# A nanobody against a plasmid stabilization protein, one mutation at a time

A histidine stands out on this target. It sits on a helical face beside a second histidine, and its ring can stack, hydrogen-bond or take up charge. Around it the surface is mixed: leucine, isoleucine and methionine offer greasy patches, while asparagine, serine, lysine and glutamate break them up. A binder has to satisfy both characters at once.

The target is a plasmid stabilization protein from an unclassified member of the Bacteroidota, and the sequence shown may be only one domain of it. The binder is a nanobody, a single antibody domain that reaches its target mainly through three loops, CDR1, CDR2 and CDR3. Every structure here is modelled, and every effect on binding is a computed interface score, not an experimental result. Residues are numbered sequentially along each chain as shown, not by an antibody scheme.

Target sequence: MELIVNGQFYRDISNYTNHHLLGEINKAMSVVENSQNINQIQYLKKLAQYKIHYRIQVANDYRIGIIIRGNTVWFARFGHRNIFYKKLFP

Starting nanobody: QVQLVESGGGLVQPRGSLRLSCAASGFTFSSYLMSWYRQAPGKEREMVSTIFPVPGITNYSDSVKGRFTISRDNAKNTVYLHMNSLKPEDTAVYYCNAYWGDDDPWGQGTQVTVSS

Backbone model:
């Protein structure tokens, strides 16, 4: 699938320096890029009441917010689960 | 065989600049997150900067933000660290790393010494 990364996603992850977390973010993005469809993306869940908004669980407590249209995946937001759904995404 | 070879270290005066290089071989360089770490005598190895294979994604430790720039050249299988405004506290052995998840490959290191 094609990846597009928005500016806010860059800013969200730029504040993290933990090697394991950054590596797990990279693995999740690589899985999406190498996937042919959404069914091949692990830890993916659609947001309730949203048609095209999903999250990927990373390192248990973190979430990547994505928007899927056709074969294109937009990486929109990243954050800790405690603030992700309330303040960051959708 | 997998190799990471750092170069470009040396002795430099405060507020000087250096460019470190890390040449990679034996794996698909363009698919991996690459990092620079450093270790000063008597201290633990610490993250300096990280660059994702996805273009435009970089991270810096607070101690180097605004002074250091990480970049990569996938055609040359090389990651760079351009260090500006160097300080004595930047004195360390600098190591290149690729994130594999398990048994990550590391380079041999290159010494950077900023004279006081």
């Amino acid at each position: 699938m094609e990846l597009i990364v928005n500016g806010q996603f860059y800013r969200d992850i730029s504040n993290y320096t933990n090697h394991h977390l950054l590596g797990e973010i990279n693995k999740a993005m690589s899985v999406v890029e190498n996937s042919q469809n959404i069914n091949q993306i692990q830890y993916l869940k659609k947001l309730a009441q949203y048609k095209i908004h999903y999250r990927i669980q990373v390192a248990n407590d973190y979430r990547i917010g994505i928007i899927i249209r056709g074969n294109t995946v937009w990486f929109a937001r990243f954050g800790h689960r405690n603030i992700f759904y309330k303040k960051l995404f959708p | 065989q997998v190799q990471l070879v750092e170069s470009g270290g040396g002795l430099v005066q405060p507020r000087g600049s250096l460019r470190l290089s890390c040449a990679a071989s034996g794996f698909t360089f363009s698919s991996y997150l690459m990092s620079w770490y450093r270790q000063a005598p008597g201290k633990e190895r610490e993250m300096v900067s990280t660059i994702f294979p996805v273009p435009g994604i970089t991270n810096y430790s607070d101690s180097v933000k605004g002074r250091f720039t990480i970049s990569r050249d996938n055609a040359k299988n090389t990651v760079y660290l351009h260090m500006n405004s160097l300080k004595p506290e930047d004195t360390a052995v600098y190591y290149c790393n690729a994130y594999w998840g398990d048994d990550d490959p590391w380079g041999q290191g290159t010494q950077v010494t900023v004279s006081s």

The prominent histidine is the target's His19. In the starting model, the binder's Tyr37 and Asp104 both hydrogen-bond to it, and CDR3 residue Tyr99 lies against it. CDR2 covers the greasier ground, with Phe52 and Ile57 reaching the target's Ile13 and Met29. Each mutant below is compared with the incumbent, the best design up to that point.

## Leu33 to Gln

The Leu33 to Gln mutant is predicted to behave as a badly compromised binder, so the incumbent stays. Leu33 belongs to CDR1 and rests against the target's Leu22 and Asn26. With glutamine there, the modelling no longer settles on a trustworthy placement, so no new contacts can be read. A likely reason is that a polar side chain is a poor substitute for a greasy one beside Leu22.

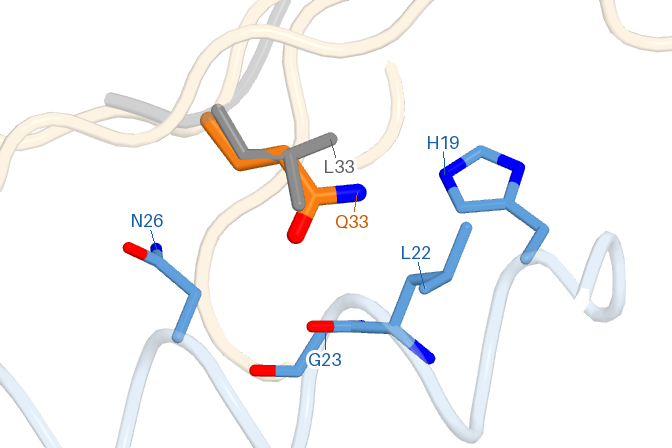
Close-up of Leu33 to Gln, with the old side chain in gray, the new one in orange and the target's His19, Leu22, Gly23 and Asn26 in blue. Each close-up shows one of several predicted models, with close polar atoms joined by dashes; only those that persist from model to model count as bonds in the text.

## Pro55 to Ser with Tyr99 to Arg

The predicted engagement of the Pro55 to Ser, Tyr99 to Arg mutant with the target likely fades, and by a large margin; the incumbent stays. Pro55, in CDR2, only grazes the target's Tyr10. Tyr99, in CDR3, does far more: it lies against His19, Gly23 and Lys27 and hydrogen-bonds to Glu24. The mutant has no dependable modelled placement, so its contacts are unknown. Losing the aromatic ring at 99 may well hurt, but the two mutations come together and neither can be blamed alone.

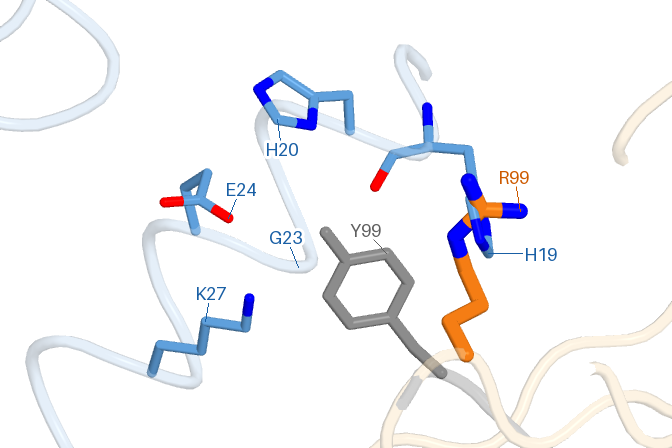
Close-up of Tyr99 to Arg, laid onto the earlier design's pose, with the target's His19, His20, Gly23, Glu24 and Lys27.

## Pro55 to Leu

The Pro55 to Leu mutant is predicted to show much stronger binding than the incumbent, and it takes over that role. Where proline merely brushes the target's Tyr10, leucine reaches the target's Leu3, Ile4 and Val5. Nearby in CDR2, Thr58 now hydrogen-bonds to Tyr10 through both its backbone and its side chain. The gain plausibly comes from reach: leucine's longer, flexible side chain can touch a stretch of target that proline leaves uncovered.

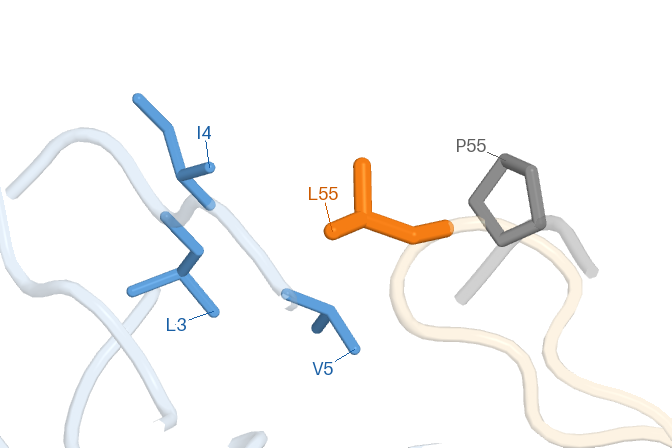
Close-up of Pro55 to Leu, with the target's Leu3, Ile4 and Val5.

## Thr58 to Val with Trp100 to Thr

The Thr58 to Val, Trp100 to Thr mutant is expected to behave as a severely compromised binder, and the incumbent stays. In CDR2, Val58 keeps the backbone hydrogen bond to the target's Tyr10 but loses the side-chain one. In CDR3, Trp100 lies over the target's Lys27 and Ser30, whereas Thr100 makes no lasting contact. Other losses follow, including the binder's Ser31 backbone hydrogen bond to Asn26 and Asp104's contact with His19. Threonine is much smaller than tryptophan, which fits the lost coverage, but the pair leaves each mutation's share unknown.

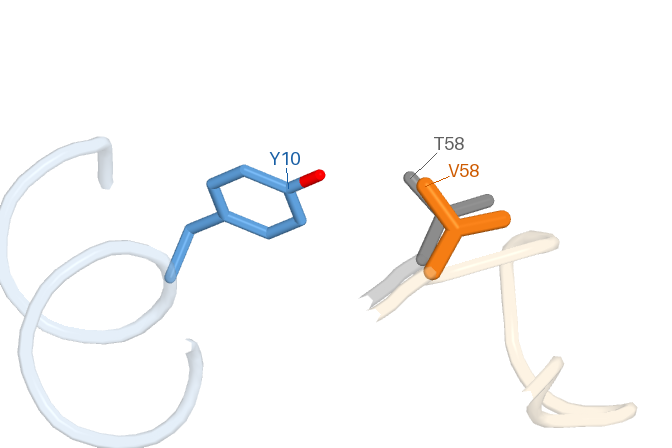
Close-up of Thr58 to Val, with the target's Tyr10.

## Pro53 to Ser

The predicted engagement of the Pro53 to Ser mutant with the target likely intensifies, and strongly; this mutant becomes the incumbent. Pro53 sits in CDR2 against the target's Asn26. Ser53 instead hydrogen-bonds to Asn26 through both its backbone and its side chain. The binder's Leu33 also gains contact with His19 and Gly23, and Phe52 with Met29, while Ile57 gives up Val5 and Ile13 and Tyr99 loses a hydrogen bond to His20. The likely advantage is polarity: serine can answer a polar asparagine in a way proline cannot.

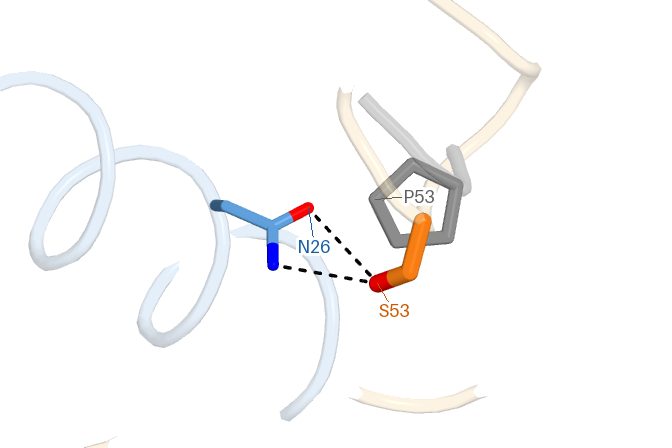
Close-up of Pro53 to Ser, with the target's Asn26.

## Val54 to Ser with Ile57 to Val

The Val54 to Ser, Ile57 to Val mutant is predicted to show weaker binding than the incumbent, which stays. Both positions are in CDR2. Val54 makes a backbone hydrogen bond to the target's Asn26 and lies against Met29 and Ser30; Ser54 keeps only Met29 and adds a hydrogen bond to Glu33. Ile57 touches Tyr10 and Met29, but Val57 touches only Tyr10. Both mutations trim greasy surface, which may explain the drop, though this pair cannot say which matters more.

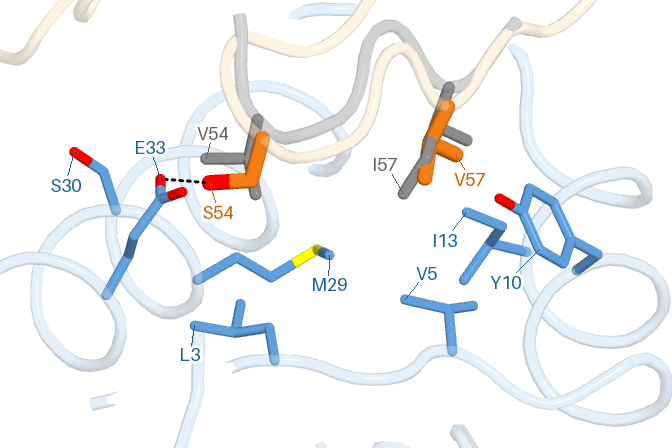
Close-up of Val54 to Ser and Ile57 to Val, with the target's Leu3, Val5, Tyr10, Ile13, Met29, Ser30 and Glu33.

## Ser53 to Thr with Val54 to Ser

The Ser53 to Thr, Val54 to Ser mutant is modelled as a compromised binder, and the incumbent stays. Thr53 looks good on its own account: it keeps both hydrogen bonds to the target's Asn26, adds contact there and gains a hydrogen bond to Ser30. Ser54 again swaps Val54's backbone hydrogen bond to Asn26, and this time all its contact with Met29 and Ser30, for a hydrogen bond to Glu33. The lost greasy contact at 54 is a reasonable suspect, but the paired mutations do not prove it.

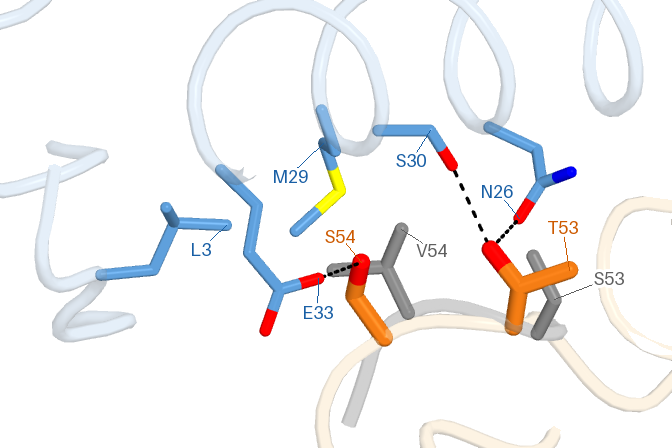
Close-up of Val54 to Ser and Ser53 to Thr, with the target's Leu3, Asn26, Met29, Ser30 and Glu33.

## Leu33 to Glu

The predicted engagement of the Leu33 to Glu mutant with the target likely fades dramatically, and the incumbent stays. In the incumbent, CDR1's Leu33 nestles against the target's His19, Leu22 and Gly23. Once glutamate replaces it, the model offers no reliable placement, just as with glutamine. A charged side chain is probably a poor fit beside greasy Leu22.

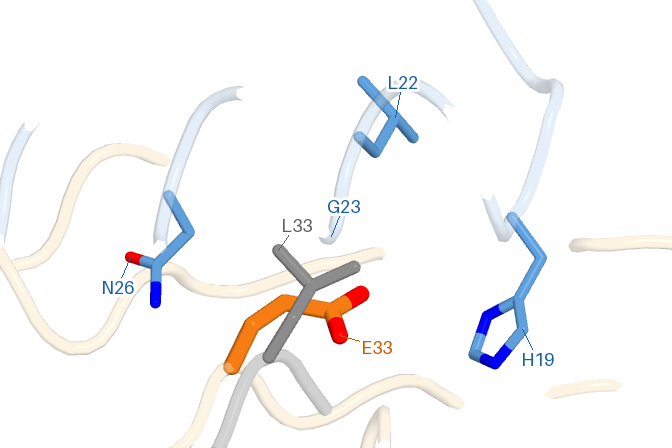
Close-up of Leu33 to Glu, with the target's His19, Leu22, Gly23 and Asn26.

## Ile57 to Thr

The Ile57 to Thr mutant is expected to show weaker binding than the incumbent, which keeps its place. Ile57, in CDR2, spans the target's Tyr10 and Met29. Thr57 still meets Tyr10 but lets go of Met29. Threonine is smaller and more polar than isoleucine, so it likely fills this greasy spot less well.

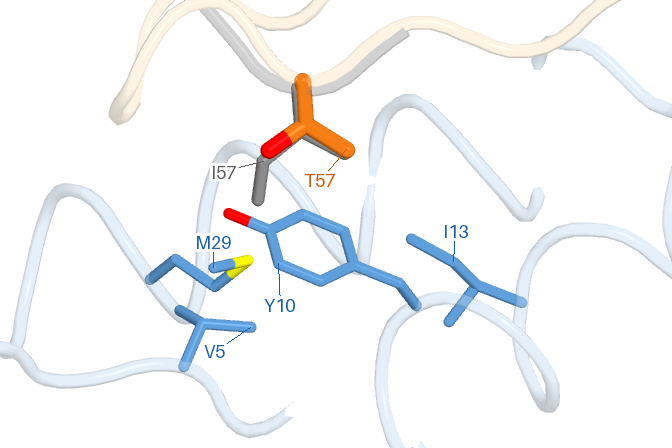
Close-up of Ile57 to Thr, with the target's Val5, Tyr10, Ile13 and Met29.

## Asn97 to Gln

The Asn97 to Gln mutant is predicted to behave as a heavily compromised binder, and the incumbent stays. The contact at this CDR3 position hardly explains that, since both Asn97 and Gln97 only skim the target's His19. The changes lie around it: the binder's Leu33 and Tyr37 lose contact with His19, and Asp104 loses its hydrogen bond there. New hydrogen bonds from Tyr99 to His20 and from the Trp100 backbone to Lys27 do not make up for this. Glutamine's extra length may disturb the neighbors, but that is only a guess.

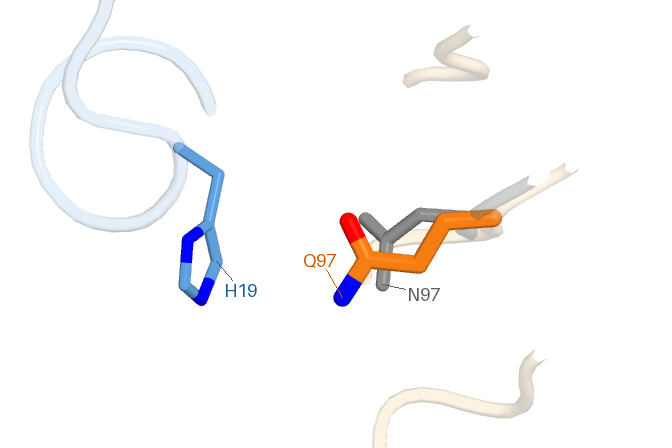
Close-up of Asn97 to Gln, with the target's His19.

## Ser31 to Lys with Asn59 to Thr

The predicted engagement of the Ser31 to Lys, Asn59 to Thr mutant with the target likely intensifies, and the mutant becomes the incumbent. In CDR1, Lys31 keeps the backbone hydrogen bond to the target's Asn26 that Ser31 already made. In CDR2, Asn59 hydrogen-bonds through its side chain to the backbone of Ile13 and Tyr16 and touches Ser14; Thr59 gives this up for glancing contact with Ile13, Ser14 and Leu22. The contacts therefore do not explain the improvement, and it cannot be assigned to either mutation.

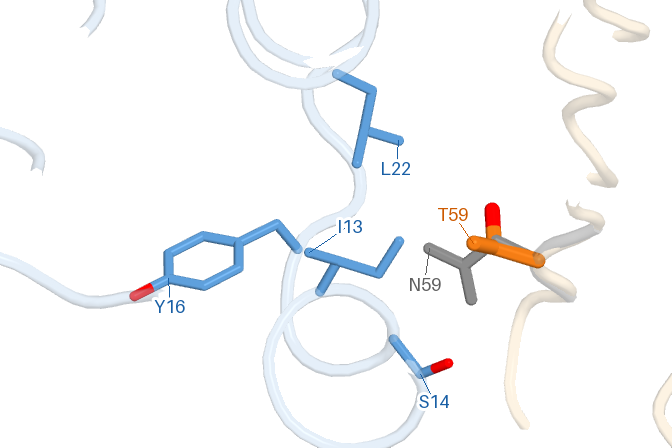
Close-up of Asn59 to Thr, with the target's Ile13, Ser14, Tyr16 and Leu22.

## Val54 to Ser

The Val54 to Ser mutant is predicted to show weaker binding than the incumbent, which stays. Here the mutation is tested alone, and the familiar exchange returns: Val54's backbone hydrogen bond to the target's Asn26 and its contact with Met29 and Ser30 give way to a hydrogen bond to Glu33. Leu55 settles more firmly against Leu3 and Val5, without rescuing the result. Serine is smaller and more polar than valine, so it probably serves Met29 poorly. This isolates serine at 54 as unfavorable in the prediction.

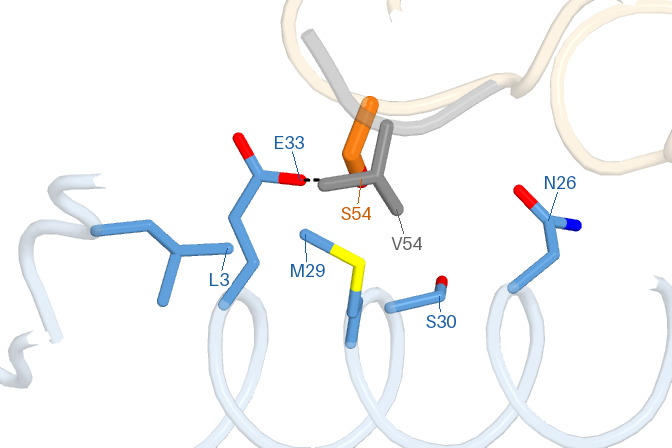
Close-up of Val54 to Ser, with the target's Leu3, Asn26, Met29, Ser30 and Glu33.

## Phe52 to Leu with Leu55 to Glu

The Phe52 to Leu, Leu55 to Glu mutant is expected to behave as a drastically compromised binder, so the incumbent stays. Phe52 is the broad anchor of CDR2, touching the target's Ile13, Leu22, Ile25, Asn26 and Met29; Leu52 retains only Asn26. Glu55 rests against Val5 but brings its negative charge close to the target's Glu33. Lost aromatic bulk and like-charge repulsion could each contribute, and the pair does not separate them.

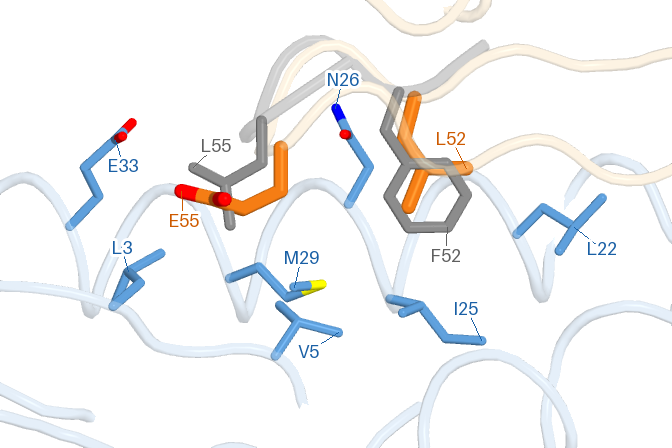
Close-up of Phe52 to Leu and Leu55 to Glu, with the target's Leu3, Val5, Leu22, Ile25, Asn26, Met29 and Glu33.

## Leu55 to Gln

The predicted engagement of the Leu55 to Gln mutant with the target likely remains steady, and the incumbent is retained. Leu55 by now makes only light contact with the target's Leu3 and Val5. The side chain of Gln55 instead hydrogen-bonds to the backbone of Leu3. One plausible reading is that this polar contact offsets the lost greasy one.

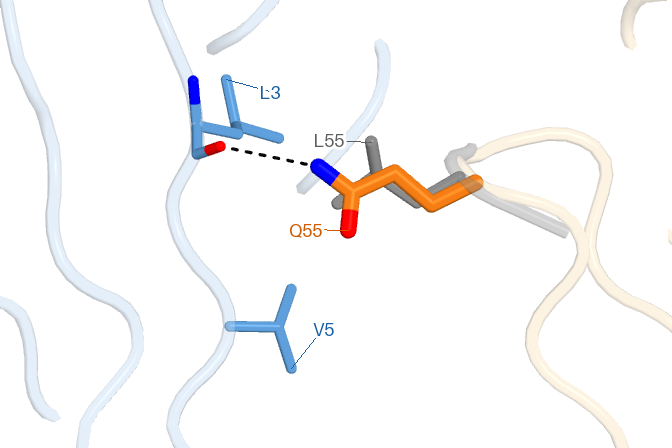
Close-up of Leu55 to Gln, with the target's Leu3 and Val5.

## Tyr99 to Asn

The Tyr99 to Asn mutant is predicted to show far weaker binding than the incumbent, which stays. Tyr99 lies against the target's His19, His20 and Gly23 and hydrogen-bonds to Glu24. Asn99 narrows its attention to His19, touching it and hydrogen-bonding to both its backbone and its side chain. Those new bonds do not compensate, probably because asparagine is small and has no aromatic ring to cover the same ground.

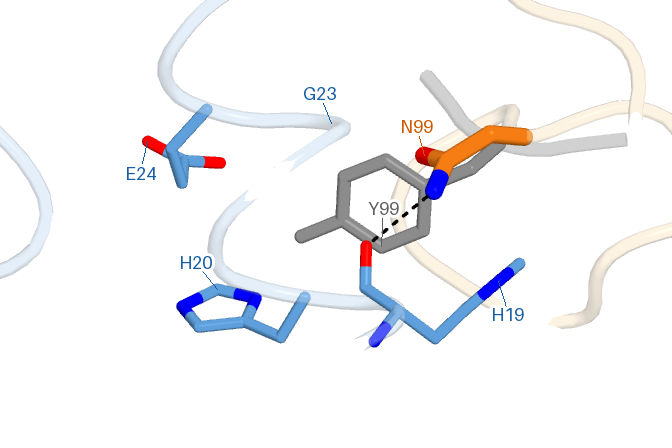
Close-up of Tyr99 to Asn, with the target's His19, His20, Gly23 and Glu24.

## Asn97 to His

The Asn97 to His mutant is predicted to behave as a compromised binder, and the incumbent stays. His97 makes fuller contact with the target's His19 than Asn97 does. Yet the binder's Asp104 loses its hydrogen bond to His19, the Lys31 backbone loses Asn26, and Trp100 leaves Ser30. As with glutamine, the larger side chain may upset its neighbors.

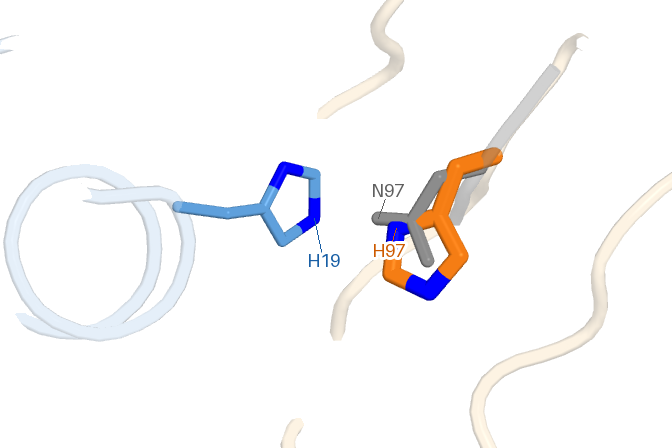
Close-up of Asn97 to His, with the target's His19.

## Ile57 to Leu with Asn97 to His

The predicted engagement of the Ile57 to Leu, Asn97 to His mutant with the target likely fades, and the incumbent stays. Leu57 preserves contact with the target's Tyr10 and Met29, while His97 again presses on His19. The Lys31 backbone hydrogen bond to Asn26 and Trp100's contact with Ser30 are lost once more. Since histidine at 97 is also unfavorable alone, it may account for the drop; leucine at 57 remains unjudged.

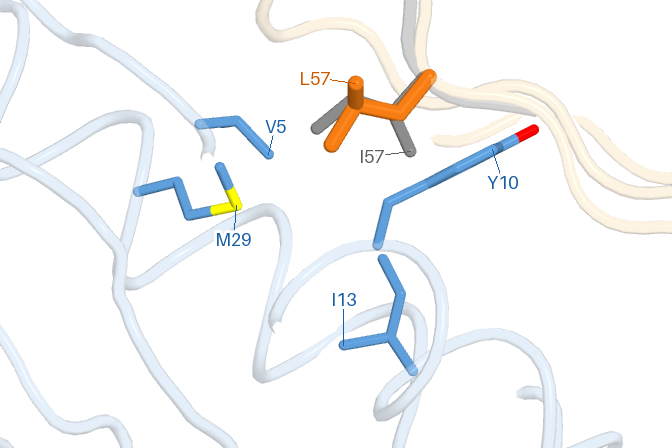
Close-up of Ile57 to Leu, with the target's Val5, Tyr10, Ile13 and Met29.

## The final design

The best design overall is the incumbent that carries Pro55 to Leu, Pro53 to Ser, Ser31 to Lys and Asn59 to Thr. Its binding is predicted to be far stronger than the starting nanobody's, and its modelled interface is confident.

Final nanobody: QVQLVESGGGLVQPRGSLRLSCAASGFTFSKYLMSWYRQAPGKEREMVSTIFSVLGITTYSDSVKGRFTISRDNAKNTVYLHMNSLKPEDTAVYYCNAYWGDDDPWGQGTQVTVSS

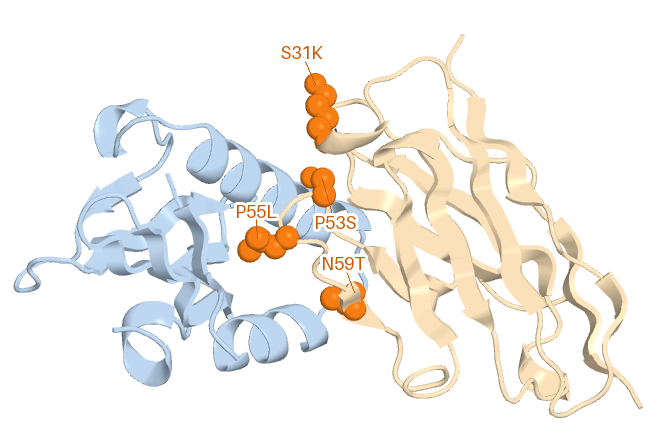
The whole final complex, with the target in pale blue, the binder in pale orange and the side chains that differ from the start as orange spheres.

## What this target wants from a binder

The predictions favor a greasy side chain at binder position 33, facing the target's Leu22; glutamine and glutamate there both look very costly. They favor valine at 54, near Met29, over serine. At 57, isoleucine is preferred to threonine, while valine and leucine were tried only alongside other mutations.

Position 99 calls for tyrosine, which covers the histidine pair and reaches Glu24. Asparagine is much worse alone, and arginine fails in a pair. Phe52 and Trp100 also make broad contacts worth keeping, though their replacements were never tested alone.

Polar chemistry pays at 53, where serine meets Asn26 and outperforms proline; threonine remains open, having been tested only with the unfavorable serine at 54. At position 55, leucine beats proline and glutamine matches leucine. Glutamate is best avoided there because Glu33 is near, although its only test included a second mutation.

Asparagine at 97 is best left alone, since both larger replacements weaken the prediction. Lysine at 31 and threonine at 59 are favored as a pair, for reasons the contacts do not reveal. Finally, a new hydrogen bond is no guarantee of improvement: at 54 and 99, gaining one does not repay the contacts given up.